# Mutating a minibinder against a septum formation-related protein

The target, a septum formation-related domain-containing protein from Micrococcales: MNTRRLGRLVGATVAAAGTIAAMSACGMLGGSVPTAEVGDCTNADDLNTQFTEFPTVDCSEEHDAEVFYKFEMPDGDFPGDDAISTEAEAQCTGDAFTDYVGVAYADSEIYANFVPPNEDTWNDNNDREVICILVLDGETTTGSLEGANR

The starting 70-residue minibinder: NLEEETDELIERLFSLFLPRESRRRRRKGKHLFKQRVRNYYQRNGLKDEEEFYKWLLFQFIIFILKHLKK

Predicted complex (target, then binder):
């Protein structure tokens, strides 16, 4: 668990004082891509801003969003934001949602959102990852929404 | 402002073209569509208002066609 968090902490590119320790990383020229783990708790408003590190909170604290699934877009040229959104919507409201929540998206009280790669991270960092996120509307929770059946 | 006008347009489009869907299903689809529009705006900003509305209406048509196939 902590090993994956170390990878995410390397990603601050704004100051140009990036990582200088990793021989194979070439950290001076690129940044890292924020990533998350299934079960990570967060807040939807924090995801609407730009972030260098995926914003998480302790799941025991009040929150309104939770990571429930991740998938990778096929390798190749950047397919465009619209194509990525179409695939992300299909994946994040499909079987992965039903399996995690226990109820199909159309019948659930819970909404879905996603954090996609963008053209810059796609081309510069080989970023293909789409992060699917459960979102509560007008309420918060503590703990996990896995198996919530609502 | 543009965000408020966009939200009103989306509300109107969903009411006109999906009147027979249950309130829940319409709300669920609308939430996804609004998120797509918000993401577009965050990436591109207010570069060209006419281009934005053309894009939005095109996305809505695609959304409806996919909805009808299901």
């Amino acid at each position: 668990m902590n090993t994956r968090r170390l990878g995410r902490l390397v990603g601050a590119t704004v100051a140009a004082a990036g990582t200088i320790a990793a021989m194979s990383a070439c950290g001076m020229l690129g940044g890292s891509v924020p990533t998350a783990e299934v079960g990570d708790c967060t807040n939807a408003d924090d995801l609407n801003t730009q972030f260098t590190e995926f914003p998480t909170v302790d799941c025991s604290e009040e929150h309104d969003a939770e990571v429930f699934y991740k998938f990778e877009m096929p390798d190749g040229d950047f397919p465009g934001d619209d194509a990525i959104s179409t695939e992300a919507e299909a994946q994040c409201t499909g079987d992965a949602f039903t399996d995690y929540v226990g109820v199909a998206y159309a019948d659930s009280e819970i909404y879905a959102n996603f954090v996609p790669p963008n053209e810059d991270t796609w081309n510069d960092n080989n970023d293909r990852e789409v992060i699917c996120i459960l979102v509560l509307d007008g309420e918060t929770t503590t703990g996990s929404l896995e198996g919530a059946n609502r | 402002n543009l965000e408020e006008e966009t939200d009103e347009l989306i509300e109107r489009l969903f009411s006109l073209f999906l009147p027979r869907e249950s309130r829940r299903r319409r709300r669920k689809g609308k939430h996804l569509f609004k998120q797509r529009v918000r993401n577009y705006y965050q990436r591109n900003g207010l570069k060209d208002e006419e281009e934005f509305y053309k894009w939005l209406l095109f996305q809505f048509i695609i959304f409806i066609l996919k909805h009808l196939k299901k």

The target site combines an acidic helix (D81, D82, E89), a stretch from Y105 to F114 offering aromatic rings and exposed backbone, and a patch around N48. The binder meets it mainly with helix 2, while helix 3 reaches target D82.

All structures and outcomes here are computed predictions, untested by experiment. Each mutant is made from, and compared with, the incumbent, the best binder so far.

## K28R+H31F

Q: Does K28R+H31F undermine what the incumbent does well?

A: Yes, predicted binding weakens. Binder K28 hydrogen-bonds to the target backbone at Y105, S108 and I110, while binder H31 rests against target Y111. Arginine may fit that backbone turn poorly, but the mutant cannot be placed reliably and either mutation could be responsible.

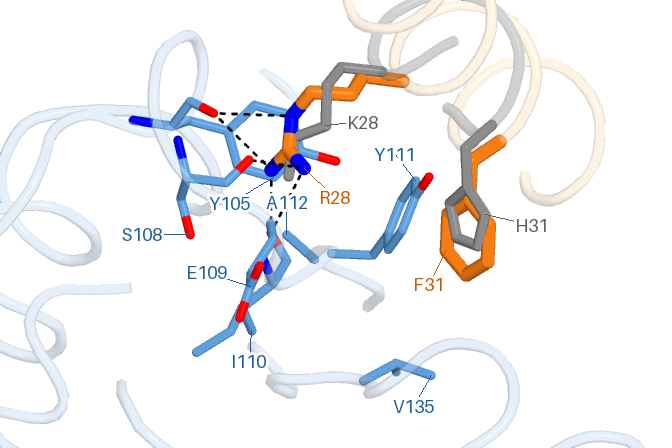
K28R+H31F near target Y105, S108, I110 and Y111, with old side chains gray, new ones orange and target residues blue. Dashes in these pictures mark polar contacts in a single prediction; the text counts only contacts that most of the models share.

## R27F+W55K

Q: Quick check on R27F+W55K: gain, loss, or wash?

A: A large predicted loss. In the incumbent, R27 lies against target Y111 and W55 hydrogen-bonds to target D82. Lysine would seem to suit that aspartate, but no dependable pose emerges to explain the result.

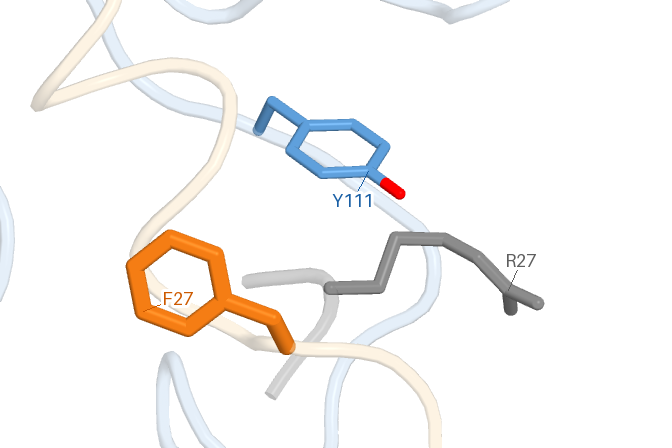
R27F beside target Y111, overlaid on the incumbent's pose.

## K28H+R38K+R43K+K66R

Q: True or false: K28H+R38K+R43K+K66R binds less tightly than the incumbent.

A: True, as modelled, and its placement is uncertain. The lysine and arginine swaps preserve charge, including opposite target D81. Suspicion falls on K28H, since a shorter, mostly neutral histidine is unlikely to reproduce lysine's bonds to the target backbone.

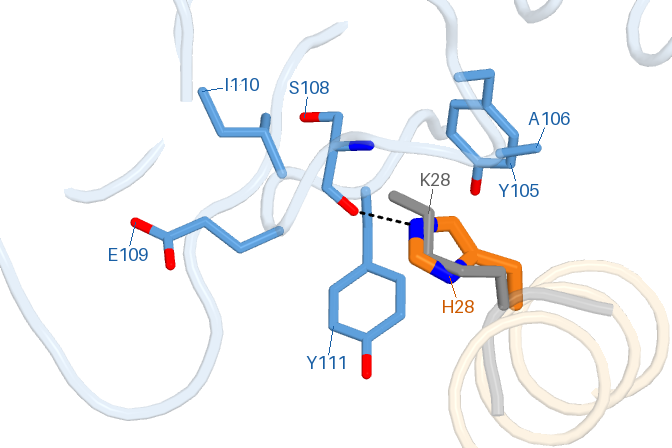
K28H near target Y105, S108 and I110.

## R20G+G45N

Q: Does R20G+G45N undermine the incumbent?

A: No, it is predicted to keep pace. Neither binder loop position engages the target consistently, before or after, and the incumbent stays.

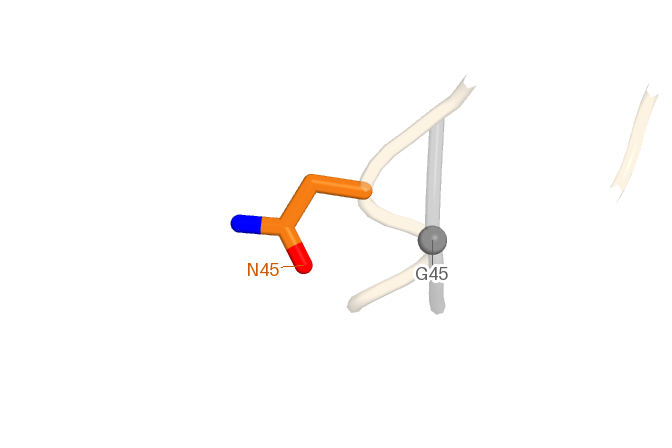
G45N, with no target residue close enough to draw.

## R24V+K28R+R38V+R43M

Q: Is R24V+K28R+R38V+R43M a gain, a loss, or a wash?

A: A large computed loss, without a trustworthy pose. Valine cannot replace binder R24's hydrogen bonds to the target backbone at D107 and S108, nor methionine binder R43's salt bridge to target D81. Shedding positive charge probably hurts at this acidic site.

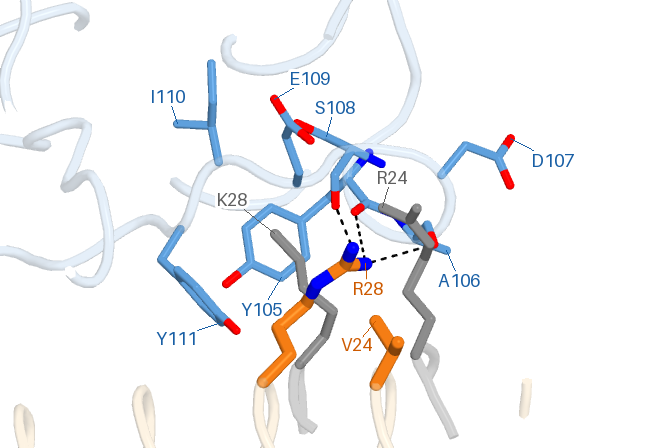
R24V+K28R near target Y105, D107 and S108.

## R24S+L32Q

Q: True or false: R24S+L32Q loosens binding.

A: True, by prediction. Serine shortens the binder's reach toward target D107, and glutamine makes a nonpolar contact with target T93 and Y105 polar. Either could matter, but the new arrangement is unresolved.

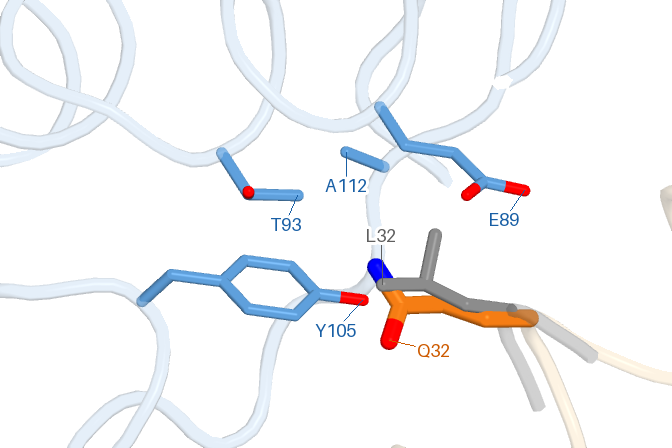
L32Q near target E89, T93 and Y105.

## R25I+K28Y

Q: Does R25I+K28Y undermine the incumbent's hold?

A: Yes, severely, in the model. Binder R25 touches target A106, beside the turn that receives binder K28. Tyrosine may be too bulky for that turn, though no reliable pose confirms it.

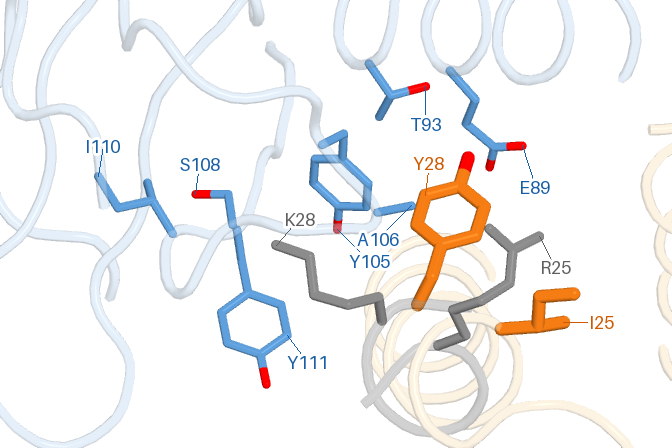
R25I+K28Y near target Y105, A106 and Y111, overlaid on the incumbent's pose.

## K30Y+Q42I+F58K+Q59E

Q: Quick check on K30Y+Q42I+F58K+Q59E: gain, loss, or wash?

A: A predicted loss, with uncertain docking. Q42I removes a side chain that hydrogen-bonds to target N48's backbone, and Q59E turns a partner of target D82 into a potentially repulsive acid. Binder K30 and F58 have no lasting contacts to lose.

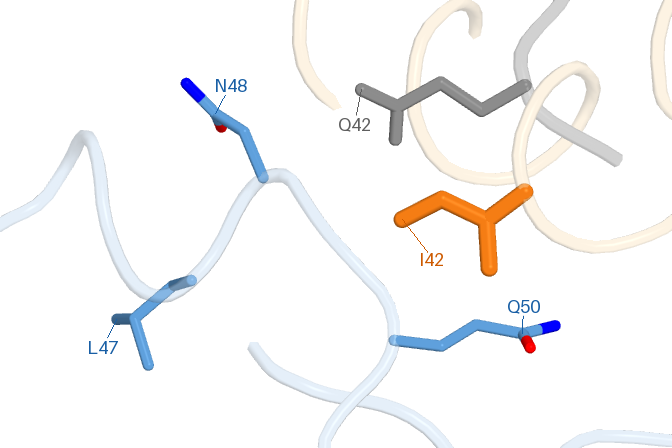
Q42I near target L47, N48 and Q50.

## T6A+L46V

Q: True or false: T6A+L46V binds less tightly than the incumbent.

A: False; it is predicted to bind more tightly and becomes the incumbent. Neither position, in helix 1 and a loop respectively, holds the target before or after, so the effect is presumably indirect. Binder N39 replaces Q35 in bonding to target N113. Binder R43 trades its salt bridge with target D81 for contact with P116, while binder N44 hydrogen-bonds to that aspartate.

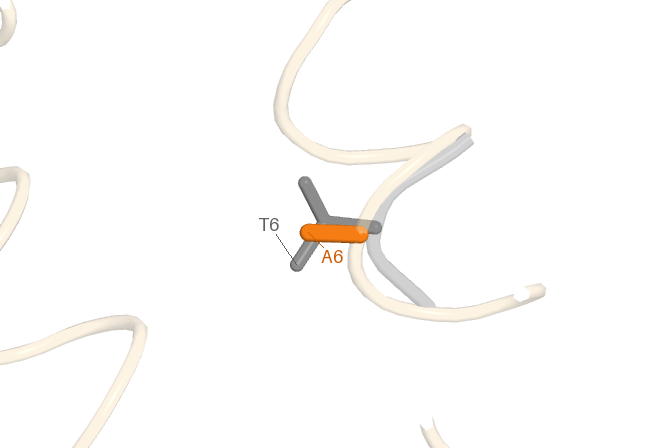
T6A, with the old binder overlaid on the new pose and no target residue nearby.

## R24I+H31F

Q: Does R24I+H31F undermine the new incumbent?

A: Yes, predicted binding drops sharply and the pose becomes doubtful. Isoleucine cannot supply binder R24's hydrogen bond to target D107's backbone, and phenylalanine changes the ring meeting target Y111. Their effects cannot be separated.

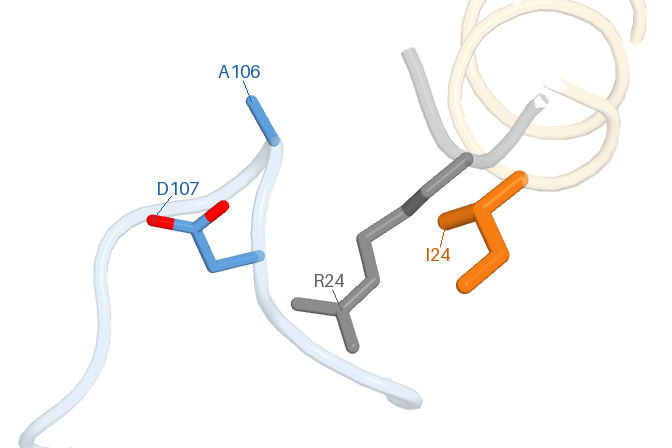
R24I near target A106 and D107.

## K28F+H31Y

Q: K28F+H31Y: gain, loss, or wash?

A: A large modelled loss. The mutant lacks the amine that bonds to the target backbone, and larger rings may crowd target Y105 and Y111. Where it would sit is unclear.

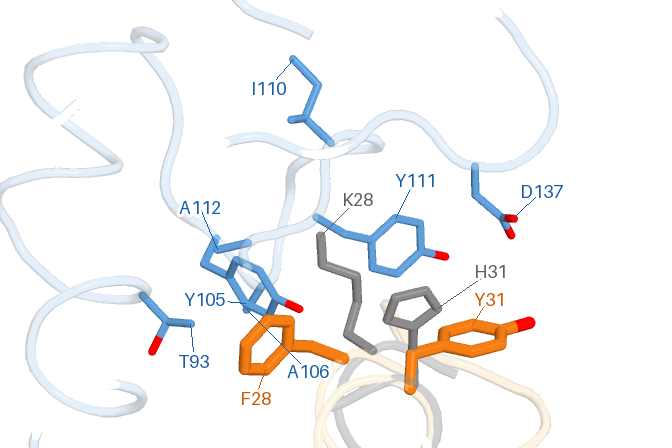
K28F+H31Y near target Y105, I110 and Y111, overlaid on the incumbent's pose.

## Q42L+W55R+L65E+K70Q

Q: True or false: Q42L+W55R+L65E+K70Q weakens binding.

A: False; predicted binding tightens, and all four mutations carry forward. Binder L42 keeps contact with target N48, adds T49, and hydrogen-bonds through its own backbone to target Q50. W55R turns a hydrogen bond with target D82 into a salt bridge; binder R36 also pairs with that acid as binder Q59 lets go. Binder positions 65 and 70 stay off the interface, making Q42L and W55R the likelier contributors.

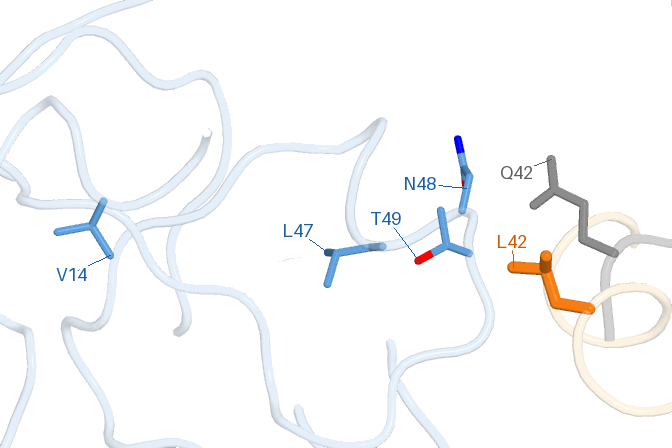
Q42L near target L47, N48 and T49.

## R36K+F58S

Q: Does R36K+F58S undermine what the incumbent does well?

A: Yes, by a wide predicted margin. Binder R36 bridges target D82 and E89 and hydrogen-bonds to T86. Of those bonds, lysine keeps only the one to E89, suggesting that arginine's broad, branched tip matters. F58S also removes a ring that grazes target D82 and might support the binder's fold.

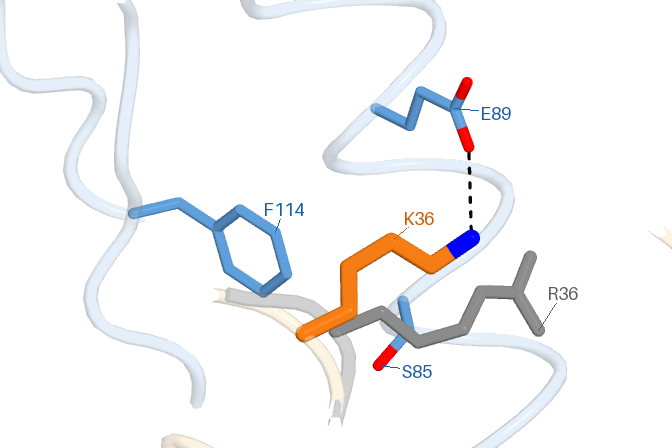
R36K near target S85, E89 and F114, with the old binder overlaid on the new pose.

## R25K+F63R

Q: Quick check on R25K+F63R: gain, loss, or wash?

A: A heavy predicted loss. The incumbent's R25 forms a salt bridge with target D107, and its F63 leans on target E89. The mutant has no convincing pose, so extra positive charge apparently does not suffice.

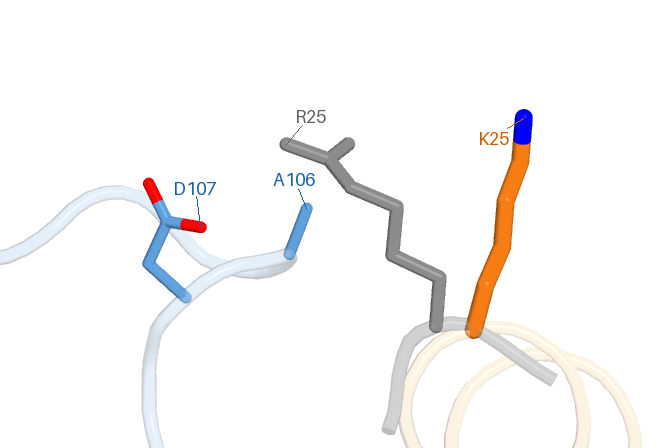
R25K near target A106 and D107.

## I62E+H67N

Q: True or false: I62E+H67N binds less tightly than the incumbent.

A: True, as computed. I62E replaces a nonpolar contact with target D82 by a like charge, and binder R36 loses its bridge to that aspartate. Repulsion plausibly outweighs new hydrogen bonds from binder E62 and N67 to target T86 and E89, respectively.

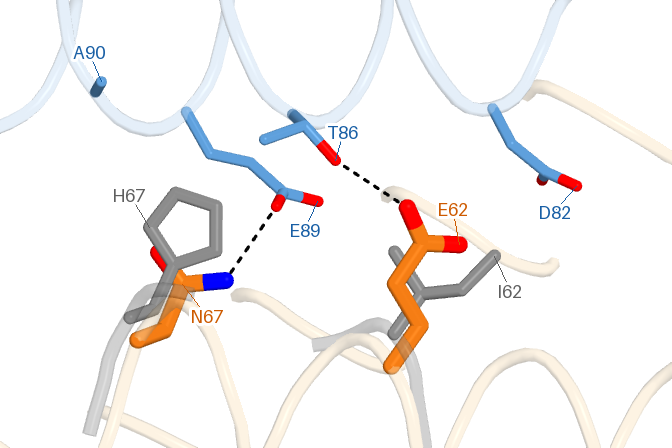
I62E+H67N near target D82, T86 and E89.

## K28I+F63I

Q: Does K28I+F63I undermine the incumbent?

A: Yes, expected binding falls steeply, leaving no credible placement. An isoleucine side chain cannot hydrogen-bond to the target turn, and F63I removes the ring against target E89. Both may contribute.

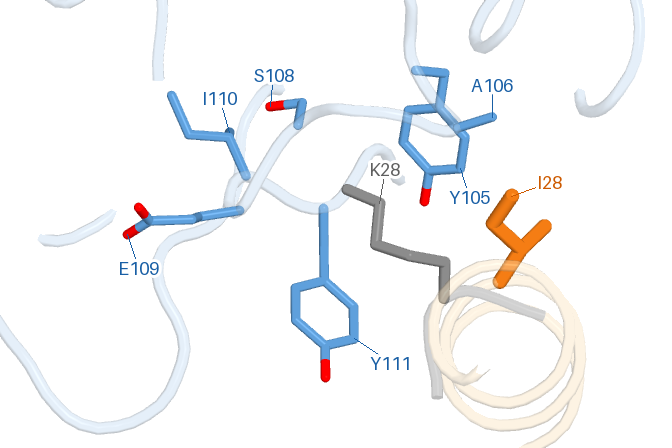
K28I near target Y105, S108 and I110.

## R27H+R36Q

Q: Is R27H+R36Q a gain, a loss, or a wash?

A: A large predicted loss. Histidine may fall short of binder R27's hydrogen bond to target Y111, and neutral glutamine cannot form salt bridges with target D82 and E89. The mutant's own contacts are too uncertain to read.

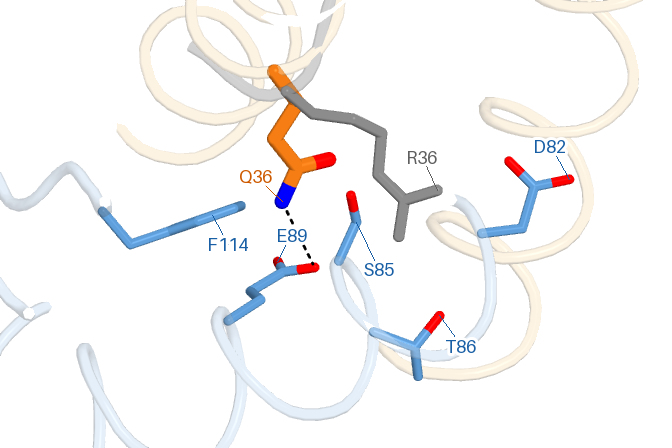
R36Q near target D82, T86 and E89.

## R24K+Q35V

Q: True or false: R24K+Q35V binds less tightly than the incumbent.

A: False; it is predicted to bind more tightly and takes over. Binder K24 keeps the hydrogen bond to target D107's backbone, though not to S108's. Binder V35 gives up a hydrogen bond to target N113 but nestles against both N113 and F114. That nonpolar contact may explain the gain, although neither mutation is tested alone.

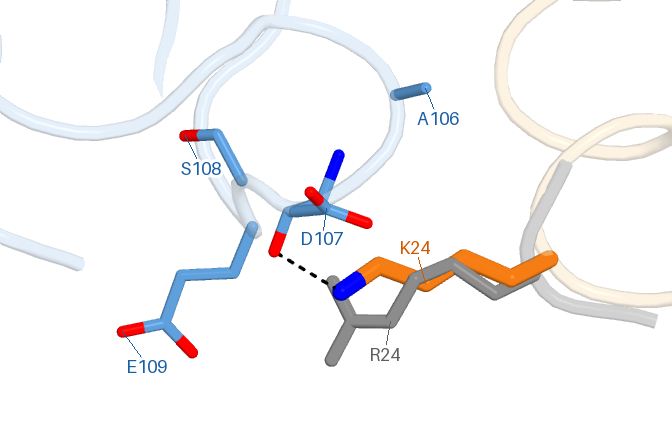
R24K near target D107 and S108.

## What the target wants

The best design carries T6A+R24K+Q35V+Q42L+L46V+W55R+L65E+K70Q. It is predicted to be far better than the start, with a confidently modelled interface.

Its sequence: NLEEEADELIERLFSLFLPRESRKRRRKGKHLFKVRVRNYYLRNGVKDEEEFYKRLLFQFIIFIEKHLKQ

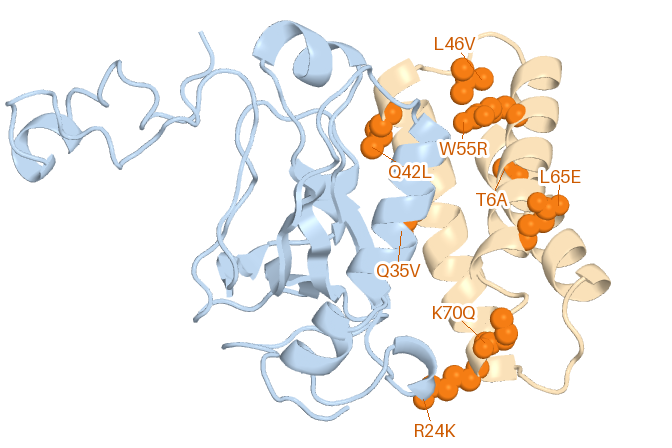
The final complex, with the target pale blue, the binder pale orange and side chains that differ from the start as orange spheres.

Because mutations always come in groups, preferences at single positions are inferences. The predictions favor lysine at binder position 28, bonding to the target backbone at Y105, S108 and I110, and arginine at binder position 36, spanning target D82, T86 and E89. Every mutant replacing either fares worse, even when the charge is preserved.

Around these anchors, they favor a long basic side chain at binder position 24 for target D107, binder R27 and H31 against target Y111, and binder R43 and R55 opposite target D81 and D82. Nonpolar binder residues complete the fit: L32 by target T93, V35 by target F114, L42 by target N48 and T49, and I62 and F63 along the acidic helix.

The predictions discourage placing acids near target D82, stripping positive charge from helix 2, and assuming that lysine and arginine are interchangeable.